# Substitutions in a nanobody against a cyanobacterial DUF3782 protein

The target is a DUF3782 domain-containing protein from Cyanophyceae.

Target sequence: MANSSDYQLGSIMAEVKLSSKHLNSLKKFIEDALTERRQELQEEIKRTQERITFFENKYQMQTQEFLRRFENNELQHTLDFDEWMGEAWMLEALLQDKEEIEEIEFVD

The binder is a nanobody (VHH).

Starting design: QLQLVESGGGLVQAGGSLRLSCTASGSSLLMGWFRQGPGKEREFVAVITTSRGTTYYVDSVKGRFTISRDNAKNTLYLQMNSLKSEDTAVYYCAAWRPGDESSSYWGKGTRVTVSS

Backbone model:
């Protein structure tokens, strides 16, 4: 039987066991670091989305259509288009990072 | 400021191979290669994301060029196989970082000449 929700997601969950004489302090440190990284990601995503929206409004074109034309060299390269492409691809990478950090669970 | 330094360009005969490198002075989220041939506009070649290594290529280089990255060395590569005369260009490394006031950074380029 080849049907599984794990295969639908395309990922494998792994567990790491940590031991320490100061386990509560270690757990707190990790939780704080994850919270801080989550906040940084959210701020970076917001800024990137705002720049993308700026370009979409300026050029009256949705980013998906822009990327298709840019990647096929159908558009003349300008500083704006170089930035727009970079912001759009960075957004995809940032969302991947956010998804990965949100999947982290502390297990007993 | 992120600095990018390309290397590996040179003269090669059609059908040959070259590997371009680009060393970055720091980390970035997205890196890529662009090129500008004689009398032509700069064009997109390939990009790669740092986290998952997702890649995109212009159709004209698919199957011949491979973009890759060594995260430990902050170095971007472009393996160019089956080179054609139309691949003659100055190749530019580019990088994008979120959160900086300038989101894109560019190298000065490395020249590739493909002779027939």
């Amino acid at each position: 039987m080849a049907n599984s929700s794990d295969y639908q997601l395309g990922s494998i969950m792994a567990e790491v066991k940590l031991s320490s004489k100061h386990l509560n302090s270690l757990k707190k440190f990790i939780e704080d670091a994850l919270t801080e990284r989550r906040q940084e990601l959210q701020e970076e995503i917001k800024r990137t989305q705002e720049r993308i929206t700026f370009f979409e409004n300026k050029y009256q074109m949705q980013t998906q259509e822009f990327l298709r034309r840019f990647e096929n060299n159908e558009l003349q390269h300008t500083l704006d288009f170089d930035e727009w492409m970079g912001e759009a691809w960075m957004l995809e990478a940032l969302l991947q990072d956010k998804e990965e950090i949100e999947e982290i669970e502390f297990v007993d | 400021q992120l600095q990018l330094v390309e290397s590996g360009g040179g003269l090669v005969q059609a059908g040959g191979s070259l590997r371009l490198s680009c060393t970055a002075s720091g980390s970035s989220l997205l890196m890529g290669w662009f090129r500008q041939g004689p009398g032509k506009e700069r064009e997109f070649v390939a990009v790669i994301t740092t986290s998952r290594g997702t890649t995109y290529y212009v159709d004209s280089v698919k199957g011949r060029f491979t973009i890759s990255r060594d995260n430990a060395k902050n170095t971007l590569y472009l393996q160019m196989n089956s080179l054609k005369s139309e691949d003659t260009a100055v190749y530019y490394c580019a990088a994008w970082r979120p959160g900086d006031e300038s989101s894109s950074y560019w190298g000065k380029g490395t020249r590739v000449t493909v002779s027939s």

The starting design has no reliable predicted placement on the target. All structures and outcomes here are computed, and none of these binders has been made or assayed.

Each round alters the parent, meaning the best design so far. Residues are numbered sequentially along each chain, not by an antibody scheme.

## Round 1: Trp96Ser

Trp96Ser, near the start of the binder's CDR3 loop, ranks lower than the parent. A large aromatic side chain gives way to a small polar one. Neither design docks convincingly, so no particular contact explains the drop.

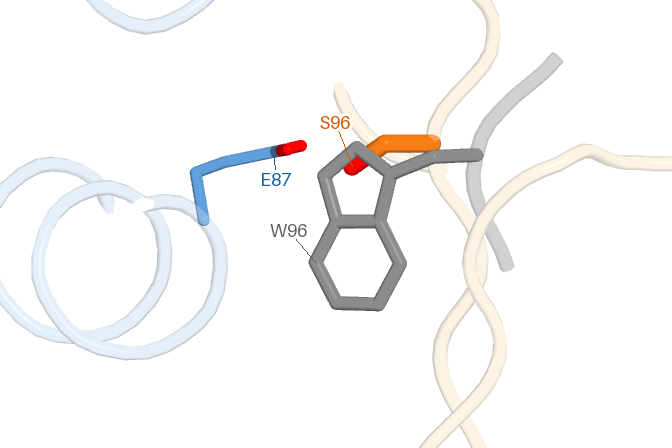
Trp96Ser near target Glu87, with the parent overlaid on the new pose, the old side chain in gray, the new one in orange and target residues in blue. Each close-up shows one of several predicted models, with close polar atoms joined by dashes; some don't hold up in repeat predictions, and the text doesn't count them.

## Round 2: Trp96Gln

Trp96Gln is a poorer predicted binder. Glutamine is longer than serine and can donate a hydrogen bond as tryptophan does, but it lacks the broad ring. The placement stays uncertain.

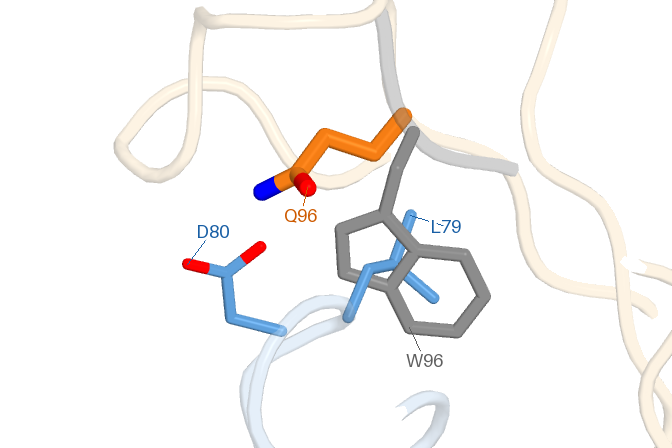
Trp96Gln with target Leu79 and Asp80, the parent overlaid on the new pose.

## Round 3: Trp96Pro

Trp96Pro underperforms in silico, again without a dependable pose. Proline is nonpolar, but it is small and constrains the backbone. All three replacements remove the aromatic ring, which may be their shared weakness. The parent keeps Trp96.

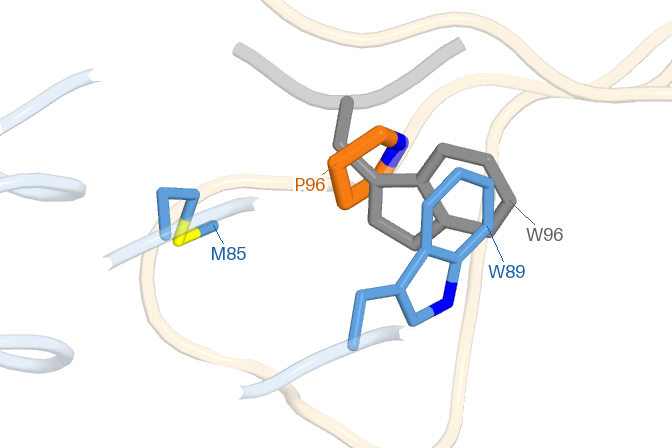
Trp96Pro with target Met85 and Trp89, the parent overlaid on the new pose.

## Round 4: Tyr56Met

Tyr56Met, at the far edge of CDR2, is predicted to bind far more tightly. The nanobody now takes a well-defined pose, with Met56 resting against target Glu71 and Trp89. A slim, flexible, nonpolar side chain plausibly fits beside the target's indole ring where a rigid tyrosine cannot. This design becomes the parent.

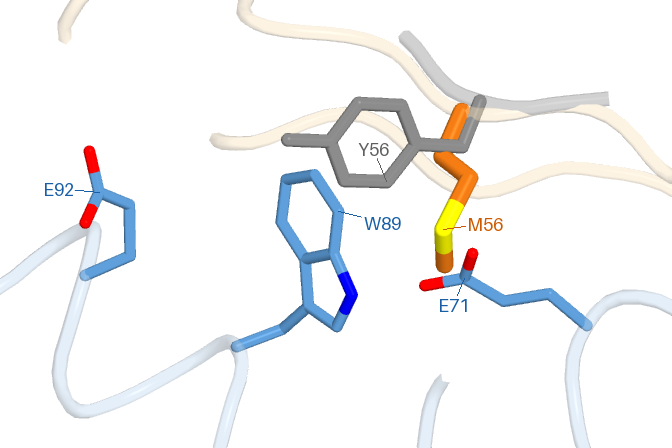
Tyr56Met with target Glu71, Trp89 and Glu92.

## Round 5: Ser102Thr

Ser102Thr, in CDR3, outperforms the parent in silico and is carried forward. Serine makes no consistent contact with the target, while threonine just grazes target Glu83. So light a touch hardly explains the gain, and the added methyl group may instead influence the shape of the loop.

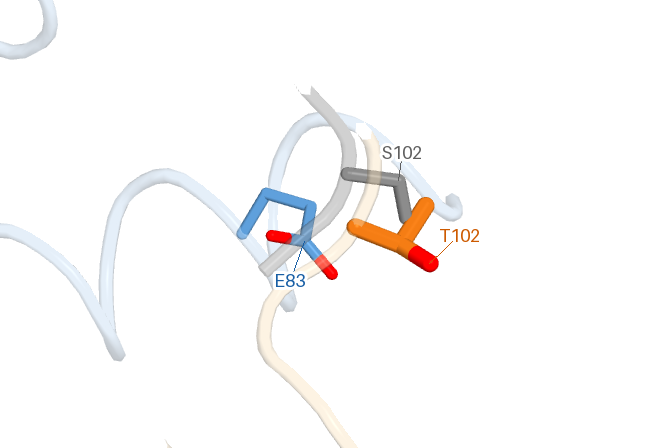
Ser102Thr with target Glu83.

## Round 6: Gly99Asp

Gly99Asp, also in CDR3, ranks far lower. The glycine has no persistent partner, and the aspartate only brushes target Arg47, forming no salt bridge. Further along the loop, binder Ser103 and Ser104 lose their hydrogen bonds to target Glu83. Glycine may allow a backbone turn that aspartate disfavors.

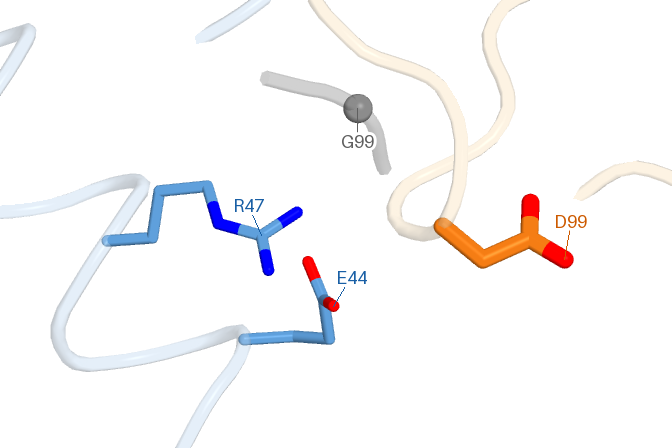
Gly99Asp with target Glu44 and Arg47, the parent overlaid on the new pose.

## Round 7: Leu30Pro

Leu30Pro, in CDR1, is a much poorer predicted binder. Leucine lies against target Trp89, whereas proline meets target Met90 in a different binding pose. The leucine's nonpolar contact with the indole probably helps set the parent's orientation.

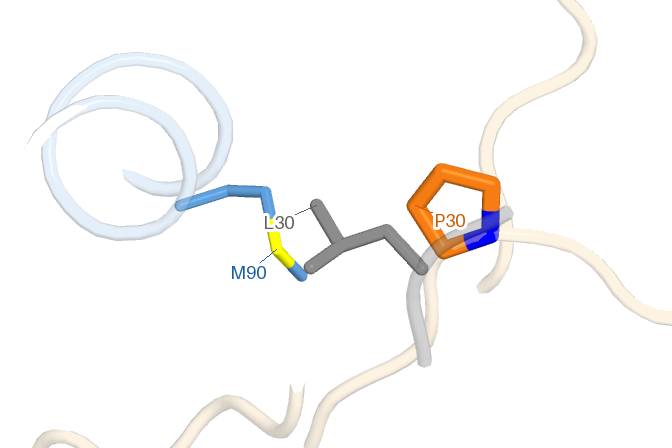
Leu30Pro with target Met90, the parent overlaid on the new pose.

## Round 8: Leu30His

Leu30His is far inferior by the score. Again the nanobody shifts, and position 30 trades target Trp89 for Met90. A polar ring gives the same result as proline, which suggests that the common cost is losing leucine's shape and hydrophobic surface.

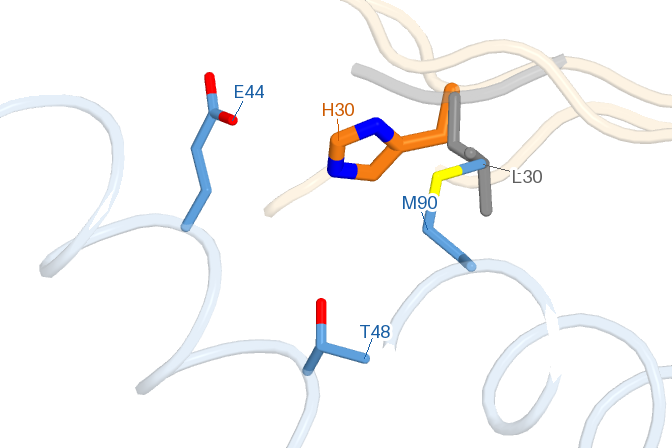
Leu30His with target Glu44, Thr48 and Met90, the parent overlaid on the new pose.

## Round 9: Ser51Tyr

With Ser51Tyr in CDR2, the nanobody is predicted to bind much more weakly. Serine forms a hydrogen bond with target Asp97, but the tyrosine variant cannot be placed reliably. Tyrosine also has a hydroxyl, though its stiff ring may hold that group too far out to serve the same role.

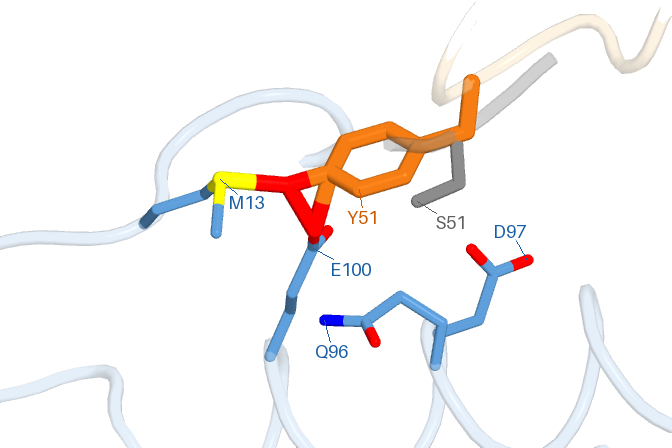
Ser51Tyr with target Met13, Gln96, Asp97 and Glu100.

## Round 10: Trp96Gln

Trp96Gln, now made in a parent with a defined pose, ranks far lower. Binder Trp96 covers target Met85, Gly86 and Met90 and donates a hydrogen bond to the backbone of target Asp82. With glutamine, the pose becomes uncertain. Target Gly86 likely leaves a shallow hollow on the helix that an indole can fill, a reading that also fits the serine and proline results.

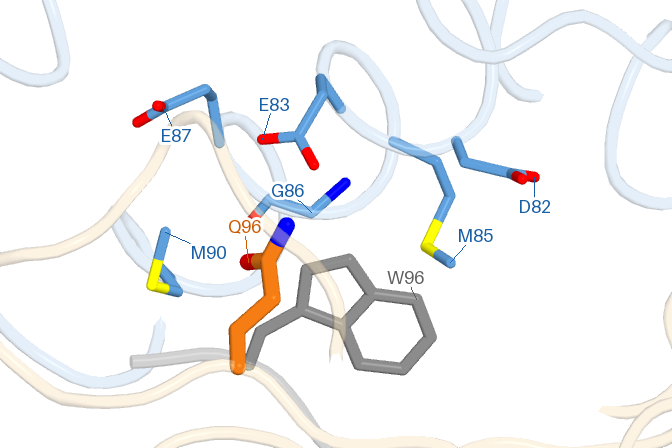
Trp96Gln overlaid on the parent's pose, with target Asp82, Glu83, Met85, Gly86, Glu87 and Met90.

## Round 11: Met56Phe

Met56Phe underperforms by a wide margin in silico. Methionine's fit against target Glu71 and Trp89 gives way to an unsettled complex. Phenylalanine is also hydrophobic, so shape and flexibility appear to matter at this position.

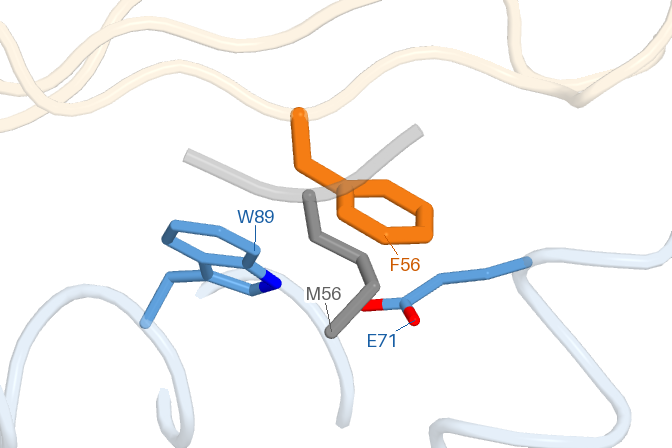
Met56Phe with target Glu71 and Trp89.

## Round 12: Glu101Asp

Glu101Asp, in CDR3, is a far poorer predicted binder. The glutamate makes glancing contact with target Arg51, while the shorter aspartate skims target Glu83. Moving an acid from a positive neighbor to a negative one could be unfavorable, but these faint contacts do not account for so large a drop.

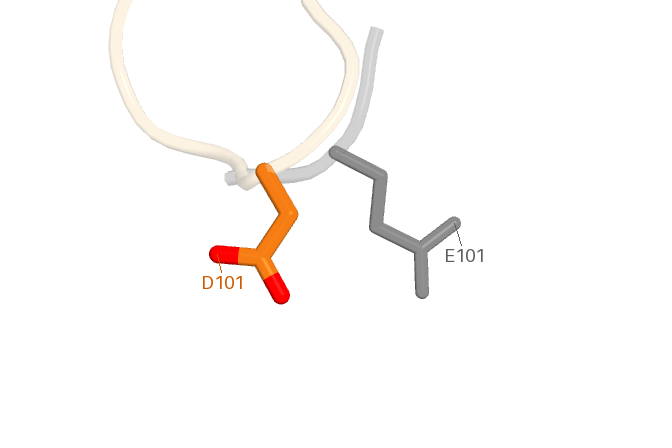
Glu101Asp, with no target residue near enough to be drawn.

## Round 13: Met56Tyr

Met56Tyr restores the starting residue and ranks far lower. The defined pose disappears, along with methionine's packing against target Glu71 and Trp89. Tyrosine and phenylalanine behave alike, pointing to the ring rather than the hydroxyl as the likely obstacle.

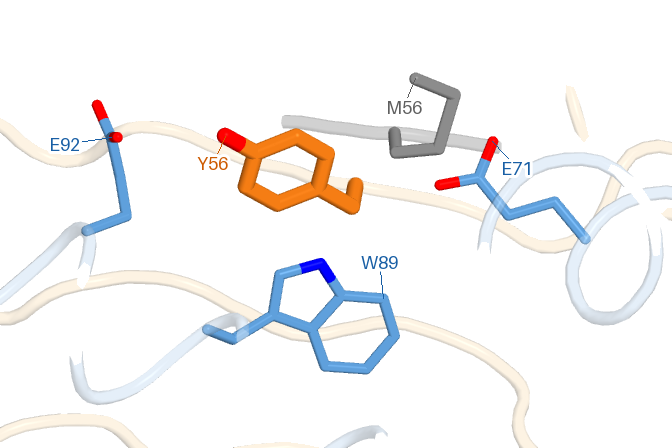
Met56Tyr with target Glu71, Trp89 and Glu92.

## Round 14: Thr102Ala

Thr102Ala ranks about level with the parent, which keeps Thr102. The light contact with target Glu83 disappears, as do the hydrogen bonds to it from binder Ser103 and Ser104. Those bonds therefore seem dispensable, and their loss alone is unlikely to explain round 6. Position 102 does not appear to need a hydroxyl.

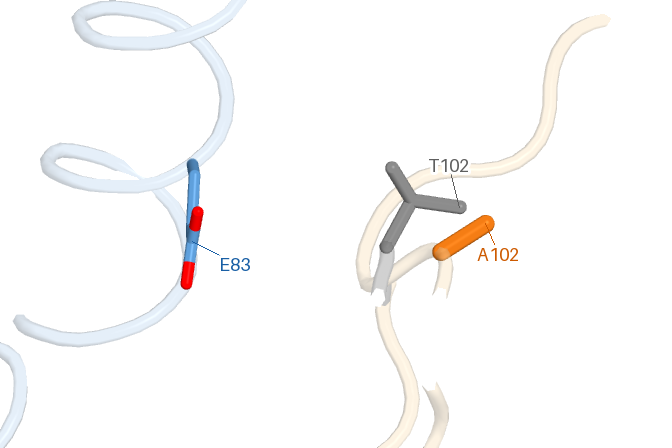
Thr102Ala with target Glu83.

## Round 15: Thr54Met

Thr54Met, in CDR2, is predicted to bind far more weakly. Threonine sits against target Trp89 and forms a hydrogen bond with target Gln96, while methionine only grazes both. Binder Glu43 also loses its packing against target Asn73. The longer side chain seems a poor match for a compact, partly polar site.

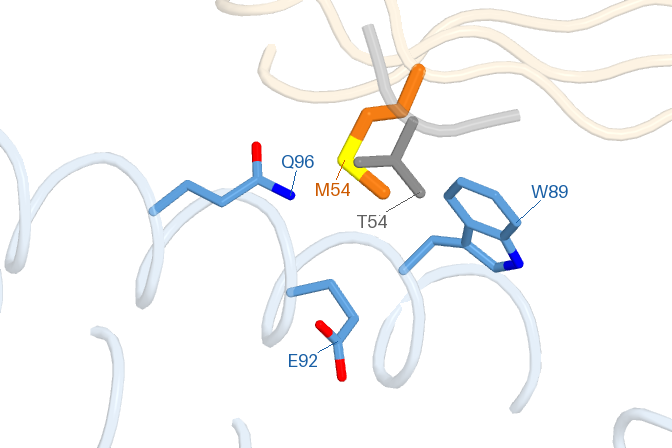
Thr54Met with target Trp89, Glu92 and Gln96.

## Round 16: Thr54Ile

Thr54Ile is greatly inferior by the score. Isoleucine keeps threonine's branching and its contact with target Trp89, but has no hydroxyl to offer target Gln96. Hydrogen bonds also vanish between binder Trp96 and target Asp82, and between the backbones of binder Ser103 and Ser104 and target Glu83. Both replacements at position 54 add bulk and remove polarity, so either change could be responsible.

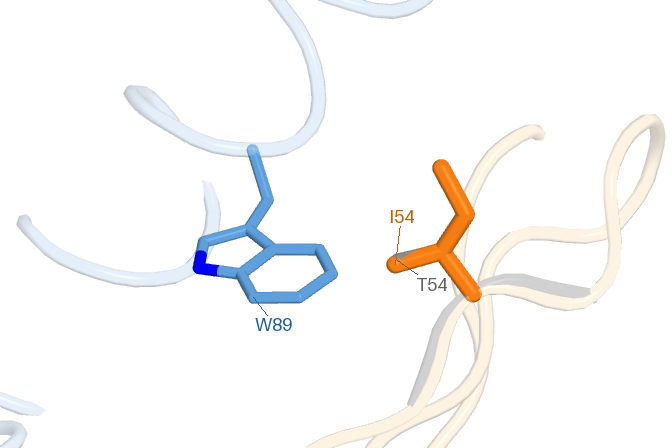
Thr54Ile with target Trp89, the parent overlaid on the new pose.

## Round 17: Ser51Arg

Ser51Arg is a better predicted binder and becomes the parent. Serine's hydrogen bond to target Asp97 is replaced by salt bridges to target Asp97 and Glu100. Unlike tyrosine, arginine is flexible and positively charged, which probably suits this acidic patch.

Other contacts adjust as well. Binder Arg52 gains hydrogen bonds to the backbone of target Ala93 and Gln96 while giving up a salt bridge to target Glu99. Binder Arg42 now meets target His77, and binder Thr49 loses contact with target Ala93.

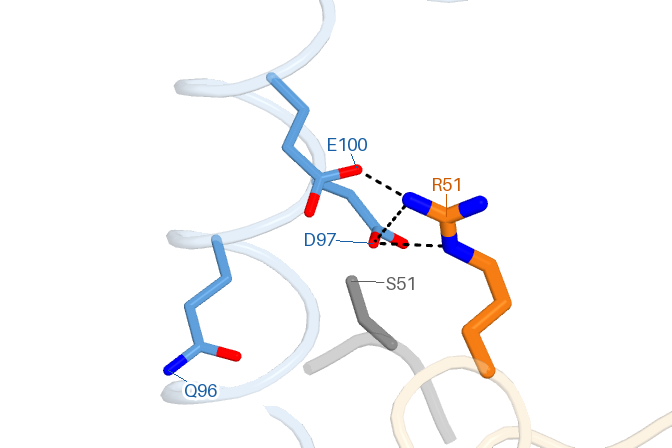
Ser51Arg with target Gln96, Asp97 and Glu100.

## The final design

The best design overall is Ser51Arg + Tyr56Met + Ser102Thr. It ranks far higher than the start and has a confidently predicted interface, mostly on the target's helices.

Final sequence: QLQLVESGGGLVQAGGSLRLSCTASGSSLLMGWFRQGPGKEREFVAVITTRRGTTMYVDSVKGRFTISRDNAKNTLYLQMNSLKSEDTAVYYCAAWRPGDETSSYWGKGTRVTVSS

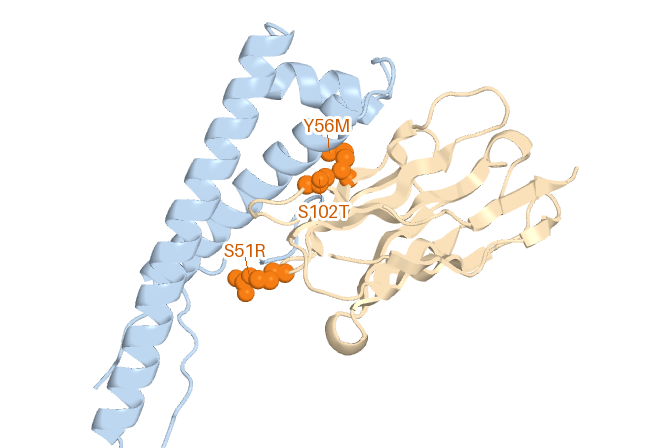
The whole final complex, with the target in pale blue, the binder in pale orange and the side chains that differ from the start as orange spheres.

## What this target wants from a binder

The predictions favor close nonpolar packing around target Trp89, supplied by binder Leu30, Val47, Thr49, Thr54 and Met56. Among the residues tried, the preferences are leucine at 30, a small polar threonine at 54 and a flexible methionine at 56. Binder position 96 favors tryptophan, lying over target Met85, Gly86 and Met90. Framework residues Phe34 and Phe44 extend the packing to target Phe70, though neither is varied here.

Beside this core, the predictions favor a long, positive side chain at binder position 51, which joins Arg52 in facing target Asp97 and Glu100. In CDR3 they favor keeping Gly99, whose backbone bonds to target Arg47 in the final design, and Glu101, with threonine or alanine at 102.

The binder changes they disfavor are aromatic rings at 56, tyrosine at 51, larger nonpolar residues at 54, proline or histidine at 30, aspartate at 99 or 101, and loss of the indole at 96.